# Fitting an antibody to the charged helices of a DUF465 protein

A helical surface rich in glutamate and glutamine poses a chemical problem for any binder. Such side chains are flexible and already well served by water, so a protein that covers them has to repay the cost of drying them off. The site here, on a DUF465 domain-containing protein from Nitrospirota, mixed these residues with arginines, a tryptophan and scattered aliphatic side chains.

The target sequence: MEVKDEAVLQRLRKENQEFQQWEQEHRQLEETLLSIDAHPYISPEEEIERKRVQKLKLAAKDRMMEMVRRSQFGSA

The starting binder, an antibody Fv with a heavy and a light chain: VH: QVQLVQSGAEVKKPGSSVKVSCKASGGTSITVVFNWVRQAPGQGLEWMGGIIPNSGSTNYAQKFQGRVTITADKSTSTAYMELSSLRSEDTAVYYCARRLLPLIPGDLDEEVWGQGTTVTVSS VL: QSVLTQPPSASGTPGQRVTISCSGSSSNIGSVYINWYQQLPGTAPKLLIYDDNKRLSGVPDRFSGSKSGTSASLAISGLQSEDEADYYCAASLPTGIFMVFGGGIKLTVL

The predicted pose of the binder on its target:
């Protein structure tokens, strides 16, 4: 991540409510994955669930990065 | 097929606390979210907060931050909402809702609501 | 003050198509998902539409959702008397743990 990206990221974290909500969403999905991964055995049903949660986490990250890119071009 | 059964109606004095329970009829390996939503007489729906029982992660509406505590007991498939420092304006029906995380069209897409718990705050 | 604004009431006759609107107060409404709830008198709310336009299983296909810019709509075709209810839009993210409800709209049939 370049220095420009980091400065924009910090501004979004501080000032943009929708970005804060997506970042919180991403964090909660990470915590959920950690909870699943803490089990000594992962059943076939739990593995399907783990993949579902992973997809949501990636989608949240992609949305956050899209917001960073838009802010770079819009605010330059 | 899943049902949420909430605890019974409560009459409370100002300054006290209330704790409402919400029990799901069965457990699941699928990740769920419980939300608490209230509705004052003649008013609209107001979200209070929610919890992901698997991780214990919570989020609260700013209006209730500091007065509401949401917990869950995964072993009993039960969520709880406690509201402190009650006022007459807290008189409402309190609903719990459980949603699959995420909802997937044509697969497991389910959100169920409890019957509601009436809380009356009067002196 | 609500982020989501709905007209207080709407009406229609059986067989008509009605559209219920929901307006955001922010140009960023496109960054969140809009859900639609039906509440019959004396009952708990029921989810109809999630993630802007996805119908929950068991909801008739005469209910549809759409979103454009800072506005969202619930359309009900072939209006029936049992559709008389309060309808709420709500904003959320994929987990559904954060929600903001609109003020609700009372739909009267006939």

All structures were computed, and every statement about binding is a prediction drawn from a modelled interface, not a measurement. Each mutant was built on the best design so far, called the working design, and compared with it. Residues are numbered sequentially along each chain, with no antibody numbering scheme. Binder residues are marked heavy or light, and all others belong to the target.

## Heavy CDR3, heavy CDR2 and light CDR3

Heavy L101D was predicted to destabilize the complex. In the starting design, this CDR3 leucine rested against target L56 while its backbone hydrogen-bonded to R52. Aspartate might seem a natural partner for that arginine, but the mutant could not be placed reliably on the target. A plausible cause was the loss of a nonpolar partner for L56.

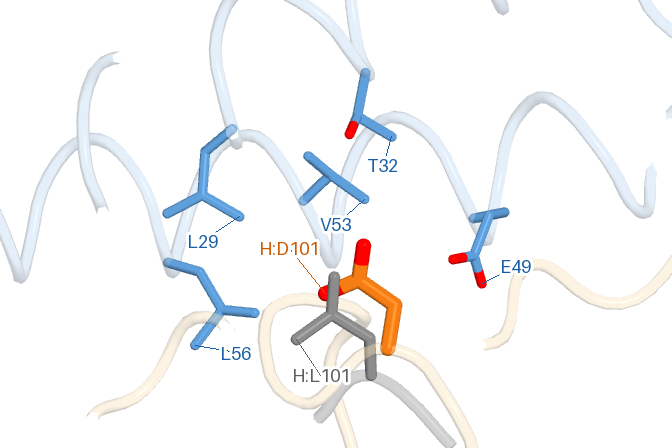
Heavy L101D laid onto the working design's pose, with the old side chain in gray, the new one in orange, and target L29, T32, E49, V53 and L56 in blue. Here and below, any dashes link polar atoms that lie close in one sampled model; the text counts only contacts that most of the models share.

With heavy N59Y, in CDR2, the modelled interaction got weaker. The asparagine had lain against target Q24 and hydrogen-bonded to it, a pairing that suits amides because each can donate and accept. The tyrosine mutant gave no dependable binding geometry. Its hydroxyl sits much farther from the backbone, so it may have been unable to reproduce that short link.

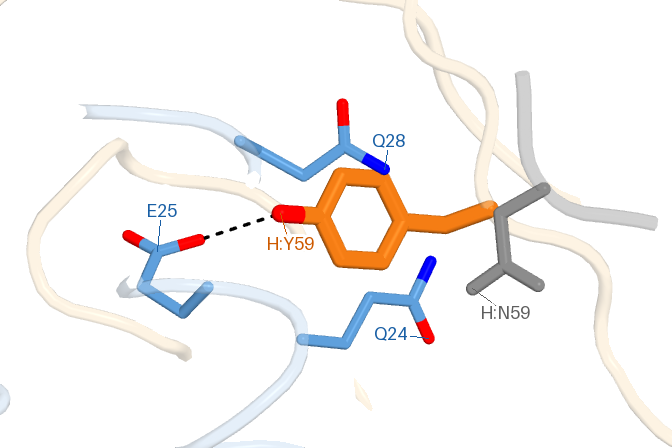
Heavy N59Y beside target Q24, E25 and Q28.

Light T95D was predicted to impair binding. This CDR3 threonine had hydrogen-bonded to target E25 through both backbone and side chain, and fitted against E25 and L29. The mutant's position was too uncertain to read new contacts from. Aspartate lacks threonine's hydroxyl donor and methyl group, and its negative charge beside a glutamate probably added to the cost.

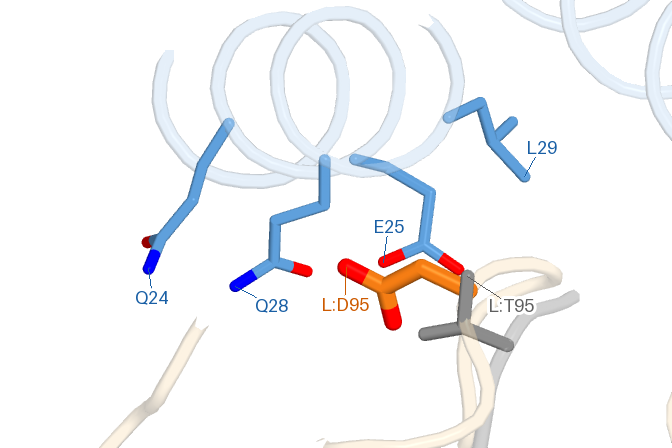
Light T95D overlaid on the working design's pose, with target Q24, E25, Q28 and L29.

The predicted effect of heavy L101K was negative. The leucine's contact with target L56 and backbone bond to R52 gave way to a complex with no well-defined arrangement. Since both charges had now fared worse here, the simplest inference was that the position needed leucine's compact, nonpolar character.

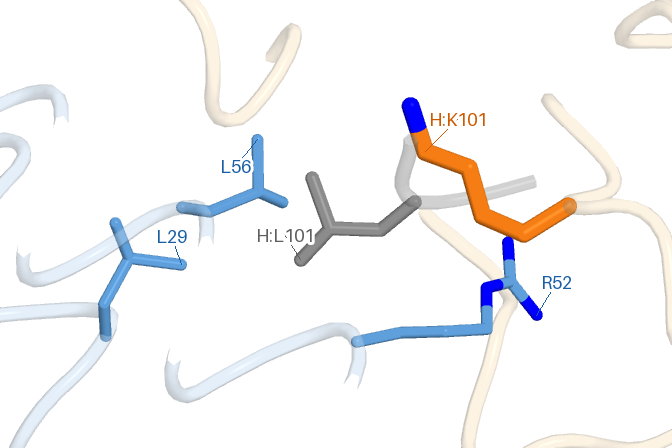
Heavy L101K placed on the working design's pose, near target L29, R52 and L56.

Predicted binding was weaker for light L93N. This CDR3 leucine had nestled among target Q21, W22 and E25, and no trustworthy complex emerged without it. Asparagine has a similar branched outline but ends in a polar amide. That likely made it a poorer match for the tryptophan ring and for the methylene groups of glutamine and glutamate, which offer nonpolar surface beneath their polar tips.

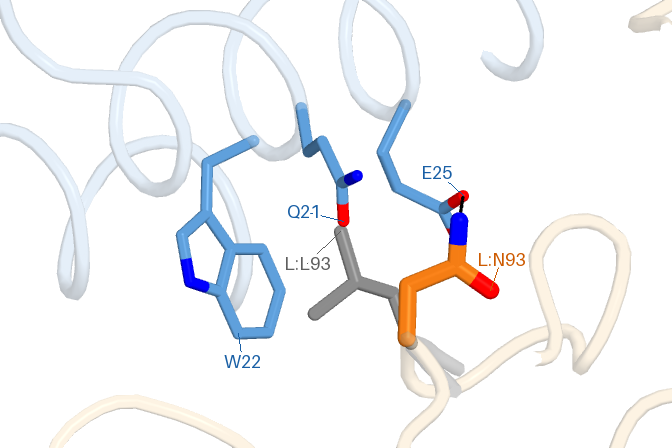
Light L93N with target Q21, W22 and E25.

## Heavy CDR1 and CDR2 along the polar face

Heavy S29L, in CDR1, made the modelled interaction weaker. The serine had only grazed target E45 and E49, and the mutant's placement was unreliable, so the contacts did not explain the result. A larger, oily side chain may simply have been ill suited to those acidic surroundings.

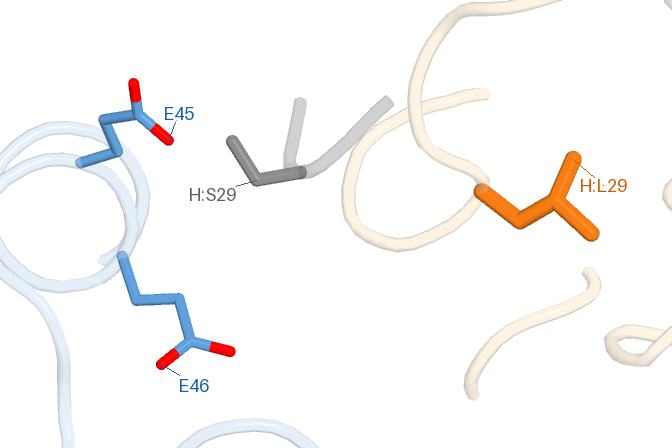
Heavy S29L laid onto the working design's pose, next to target E45 and E46.

Heavy N59F was predicted to destabilize the complex. Phenylalanine's side chain could not replace the asparagine's hydrogen bond to target Q24, and the model settled on no convincing alternative. With tyrosine also disfavored, the position seemed to prefer a small amide to an aromatic ring, with or without a hydroxyl.

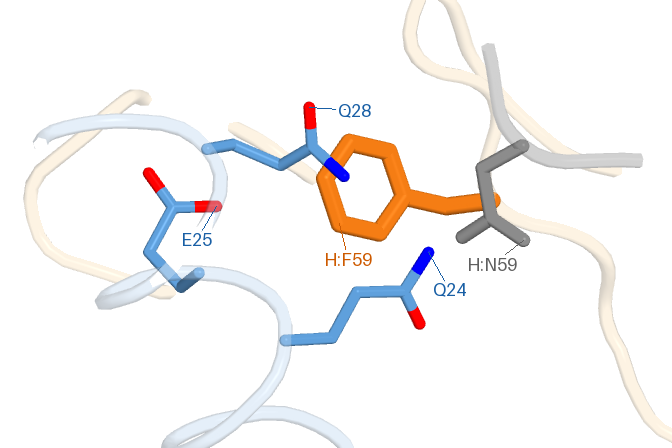
Heavy N59F beside target Q24, E25 and Q28.

For heavy S55D, also in CDR2, predicted binding was weaker. The serine had sat against target E31, so the substitution would bring one carboxylate close to another. Repulsion was a reasonable explanation, although the mutant yielded no reliable structure in which to check it.

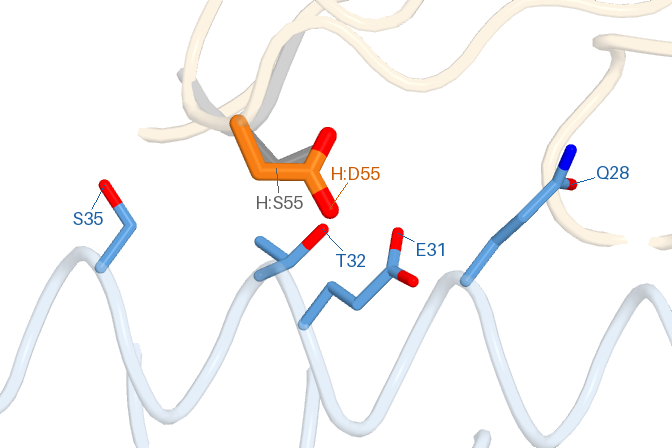
Heavy S55D overlaid on the working design's pose, with target Q28, E31, T32 and S35.

## The light-chain loops and the edge of heavy CDR3

Light I97L was predicted to improve binding. Both the old isoleucine and the new leucine in CDR3 leaned on target Q28, while elsewhere the backbone hydrogen bond from heavy N54 to target S35 disappeared. These contacts did not account for the gain, though moving the side chain's branch one carbon outward may have eased the fit. The substitution entered the working design.

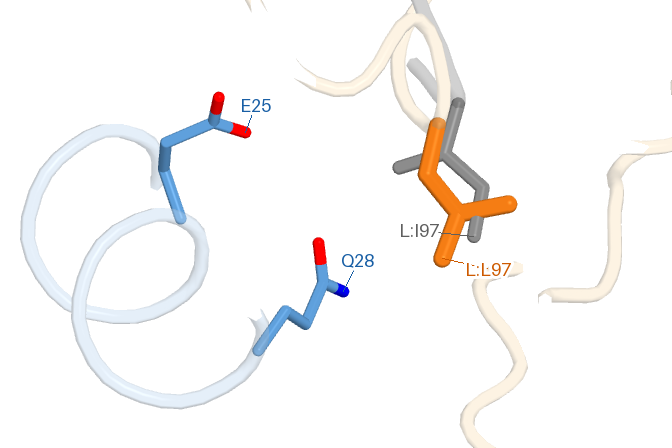
Light I97L with target E25 and Q28.

Light S31H, in CDR1, left predicted binding about the same. Histidine kept the serine's packing against target E18 and its backbone hydrogen bonds to W22 and R63. It gave up the side-chain hydrogen bond to E18 and reached M67 instead, changes that may have offset each other. The working design kept serine.

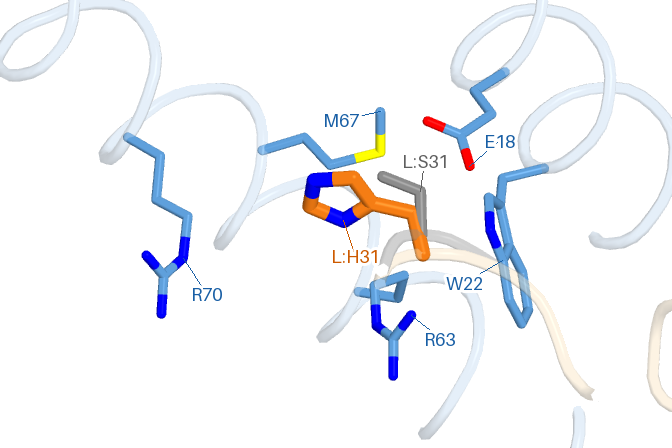
Light S31H among target E18, W22, R63, M67 and R70.

The predicted effect of heavy I104Y was neutral. The CDR3 isoleucine had just brushed target R52, and tyrosine found no consistent partner on the target. There was apparently little to lose here and nothing gained by the ring, so the substitution was not carried forward.

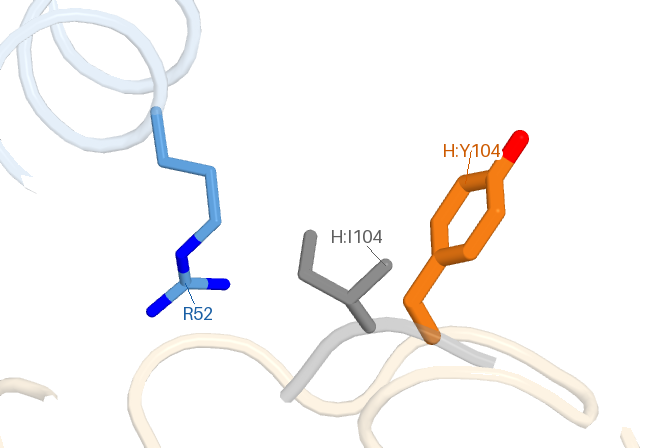
Heavy I104Y and target R52.

With light V32F, the modelled interaction got much stronger. The CDR1 valine had made only glancing contact with target W22 and R63, whereas phenylalanine packed against E18, Q21 and W22. Nearby, light S27 also came to rest on E18. The broad ring probably filled space that valine was too short to reach, extending the patch around the tryptophan that light L93 and light P94 already covered. It joined light I97L in the working design.

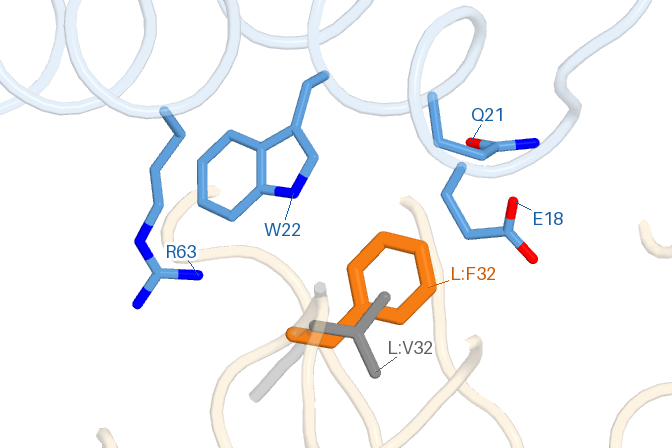
Light V32F with target E18, Q21, W22 and R63.

Light T95K was predicted to impair binding severely. Threonine had still been hydrogen-bonded to target E25 and tucked against E25 and L29, but the lysine mutant had no credible docked arrangement. A positive charge near a glutamate can look attractive on paper. Together with the aspartate result, however, this suggested that the site depended on threonine's short shape and well-placed hydroxyl, which neither charged residue could supply.

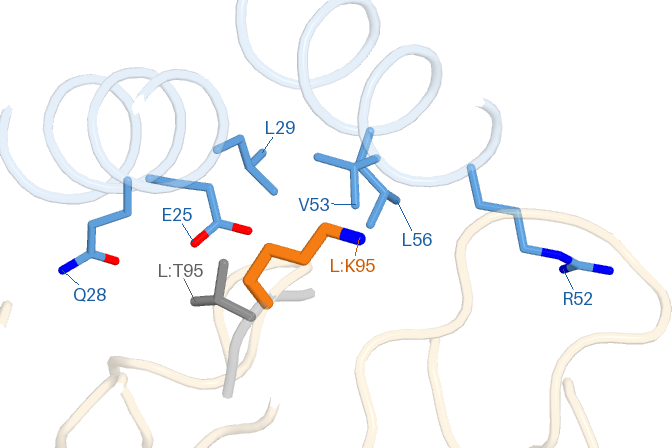
Light T95K placed on the working design's pose, among target E25, Q28, L29, R52, V53 and L56.

## The heavy-chain side of the interface

Heavy T31S, in CDR1, weakened predicted binding. Serine preserved the backbone hydrogen bond to target E49 but lost the side-chain bond to it, along with the packing against T32. Around it, heavy I30 shifted from E45 to E46 and gained a backbone bond to E49, heavy S29 left E46, and heavy N59 regained a hydrogen bond to Q24. The new contacts evidently did not compensate. Threonine's methyl group may have both supplied packing and helped orient the hydroxyl.

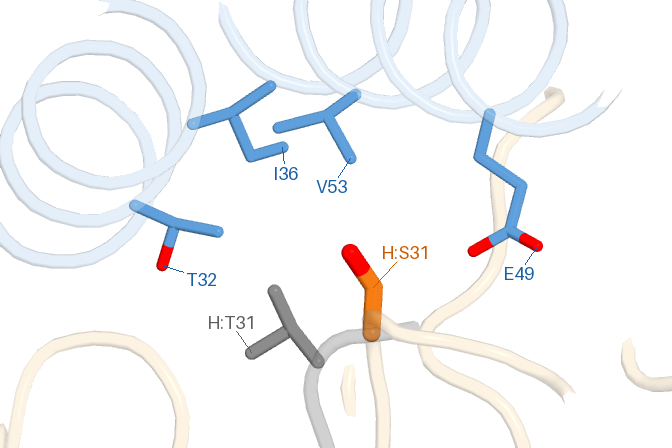
Heavy T31S with target T32, I36, E49 and V53.

Heavy L103V made no appreciable difference to the modelled interaction. Leucine and valine alike only skimmed target R52, so the size of this CDR3 side chain probably mattered little. Leucine stayed in the working design.

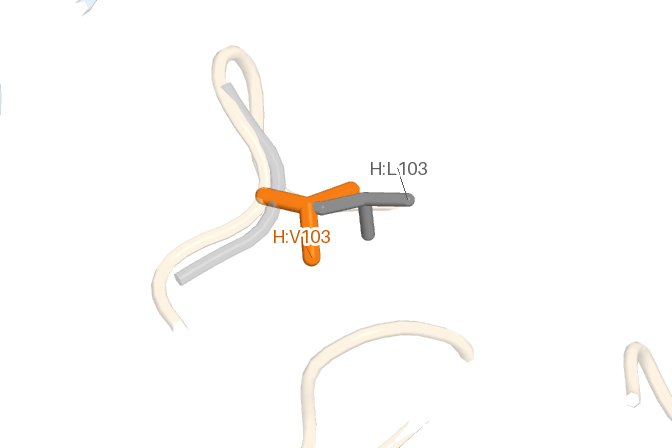
Heavy L103V, with no target residue close enough to be drawn.

Heavy N54I was predicted to stabilize the complex. In the working design, this CDR2 asparagine had been only marginally in contact with target S35. With isoleucine, the backbone hydrogen-bonded to S35 and the side chain met I36. The neighboring loop adjusted too: heavy T31 gained contact with V53, heavy I30 traded packing on E45 and E49 for packing on E46 and a backbone bond to E49, and heavy S29 lost its contact with E46. Pairing isoleucine with isoleucine likely helped seat both loops, and the substitution was kept.

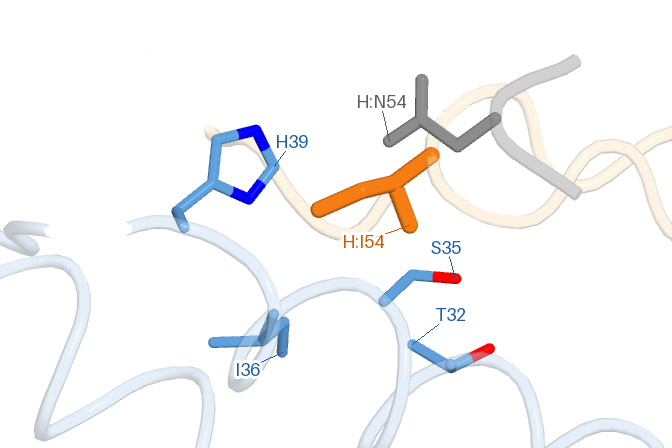
Heavy N54I beside target T32, S35, I36 and H39.

## The whole interface

The best design overall combined light I97L/V32F with heavy N54I, and its predicted binding was far stronger than that of the starting design.

Its sequence: VH: QVQLVQSGAEVKKPGSSVKVSCKASGGTSITVVFNWVRQAPGQGLEWMGGIIPISGSTNYAQKFQGRVTITADKSTSTAYMELSSLRSEDTAVYYCARRLLPLIPGDLDEEVWGQGTTVTVSS VL: QSVLTQPPSASGTPGQRVTISCSGSSSNIGSFYINWYQQLPGTAPKLLIYDDNKRLSGVPDRFSGSKSGTSASLAISGLQSEDEADYYCAASLPTGLFMVFGGGIKLTVL

This complex was modelled with confidence. The light chain gathered around target W22, which light F32, light Y33, light L93 and light P94 all touched. Heavy CDR1 and CDR2 converged on I36. In heavy CDR3, heavy L101 now lay against L29, heavy P102 against R52 and L56, and heavy I104 against R52.

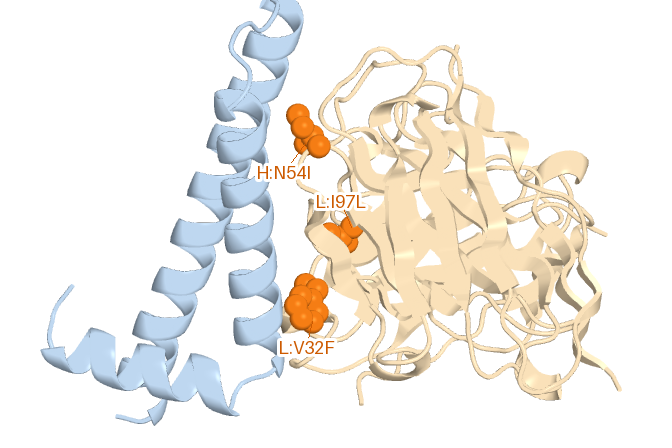
The whole final complex, with the target in pale blue, the binder in pale orange, and the side chains that differ from the start as orange spheres.

For all this target's charge, the predictions favored covering its nonpolar patches with side chains of matching shape. Around target W22, that meant an aromatic ring at light 32, the largest predicted gain, and leucine at light 93. They also favored isoleucine at heavy 54 against I36, leucine at heavy 101 near L29 and L56, and leucine over isoleucine at light 97 beside Q28.

Between those patches, the predictions favored short, neutral, polar residues: threonine at light 95 for target E25, threonine at heavy 31 for E49, asparagine at heavy 59 for Q24, and serine at heavy 55 next to E31. Light 31, heavy 103 and heavy 104 each tolerated the one substitution tried, without benefit.

The changes to avoid, by these predictions, were a charge of either sign at light 95 or heavy 101, an acid at heavy 55, aromatic rings at heavy 59, leucine at heavy 29, an amide at light 93, and the loss of threonine's methyl at heavy 31. Every aspartate or lysine introduced was predicted to impair binding, even where the target offered an opposite charge nearby.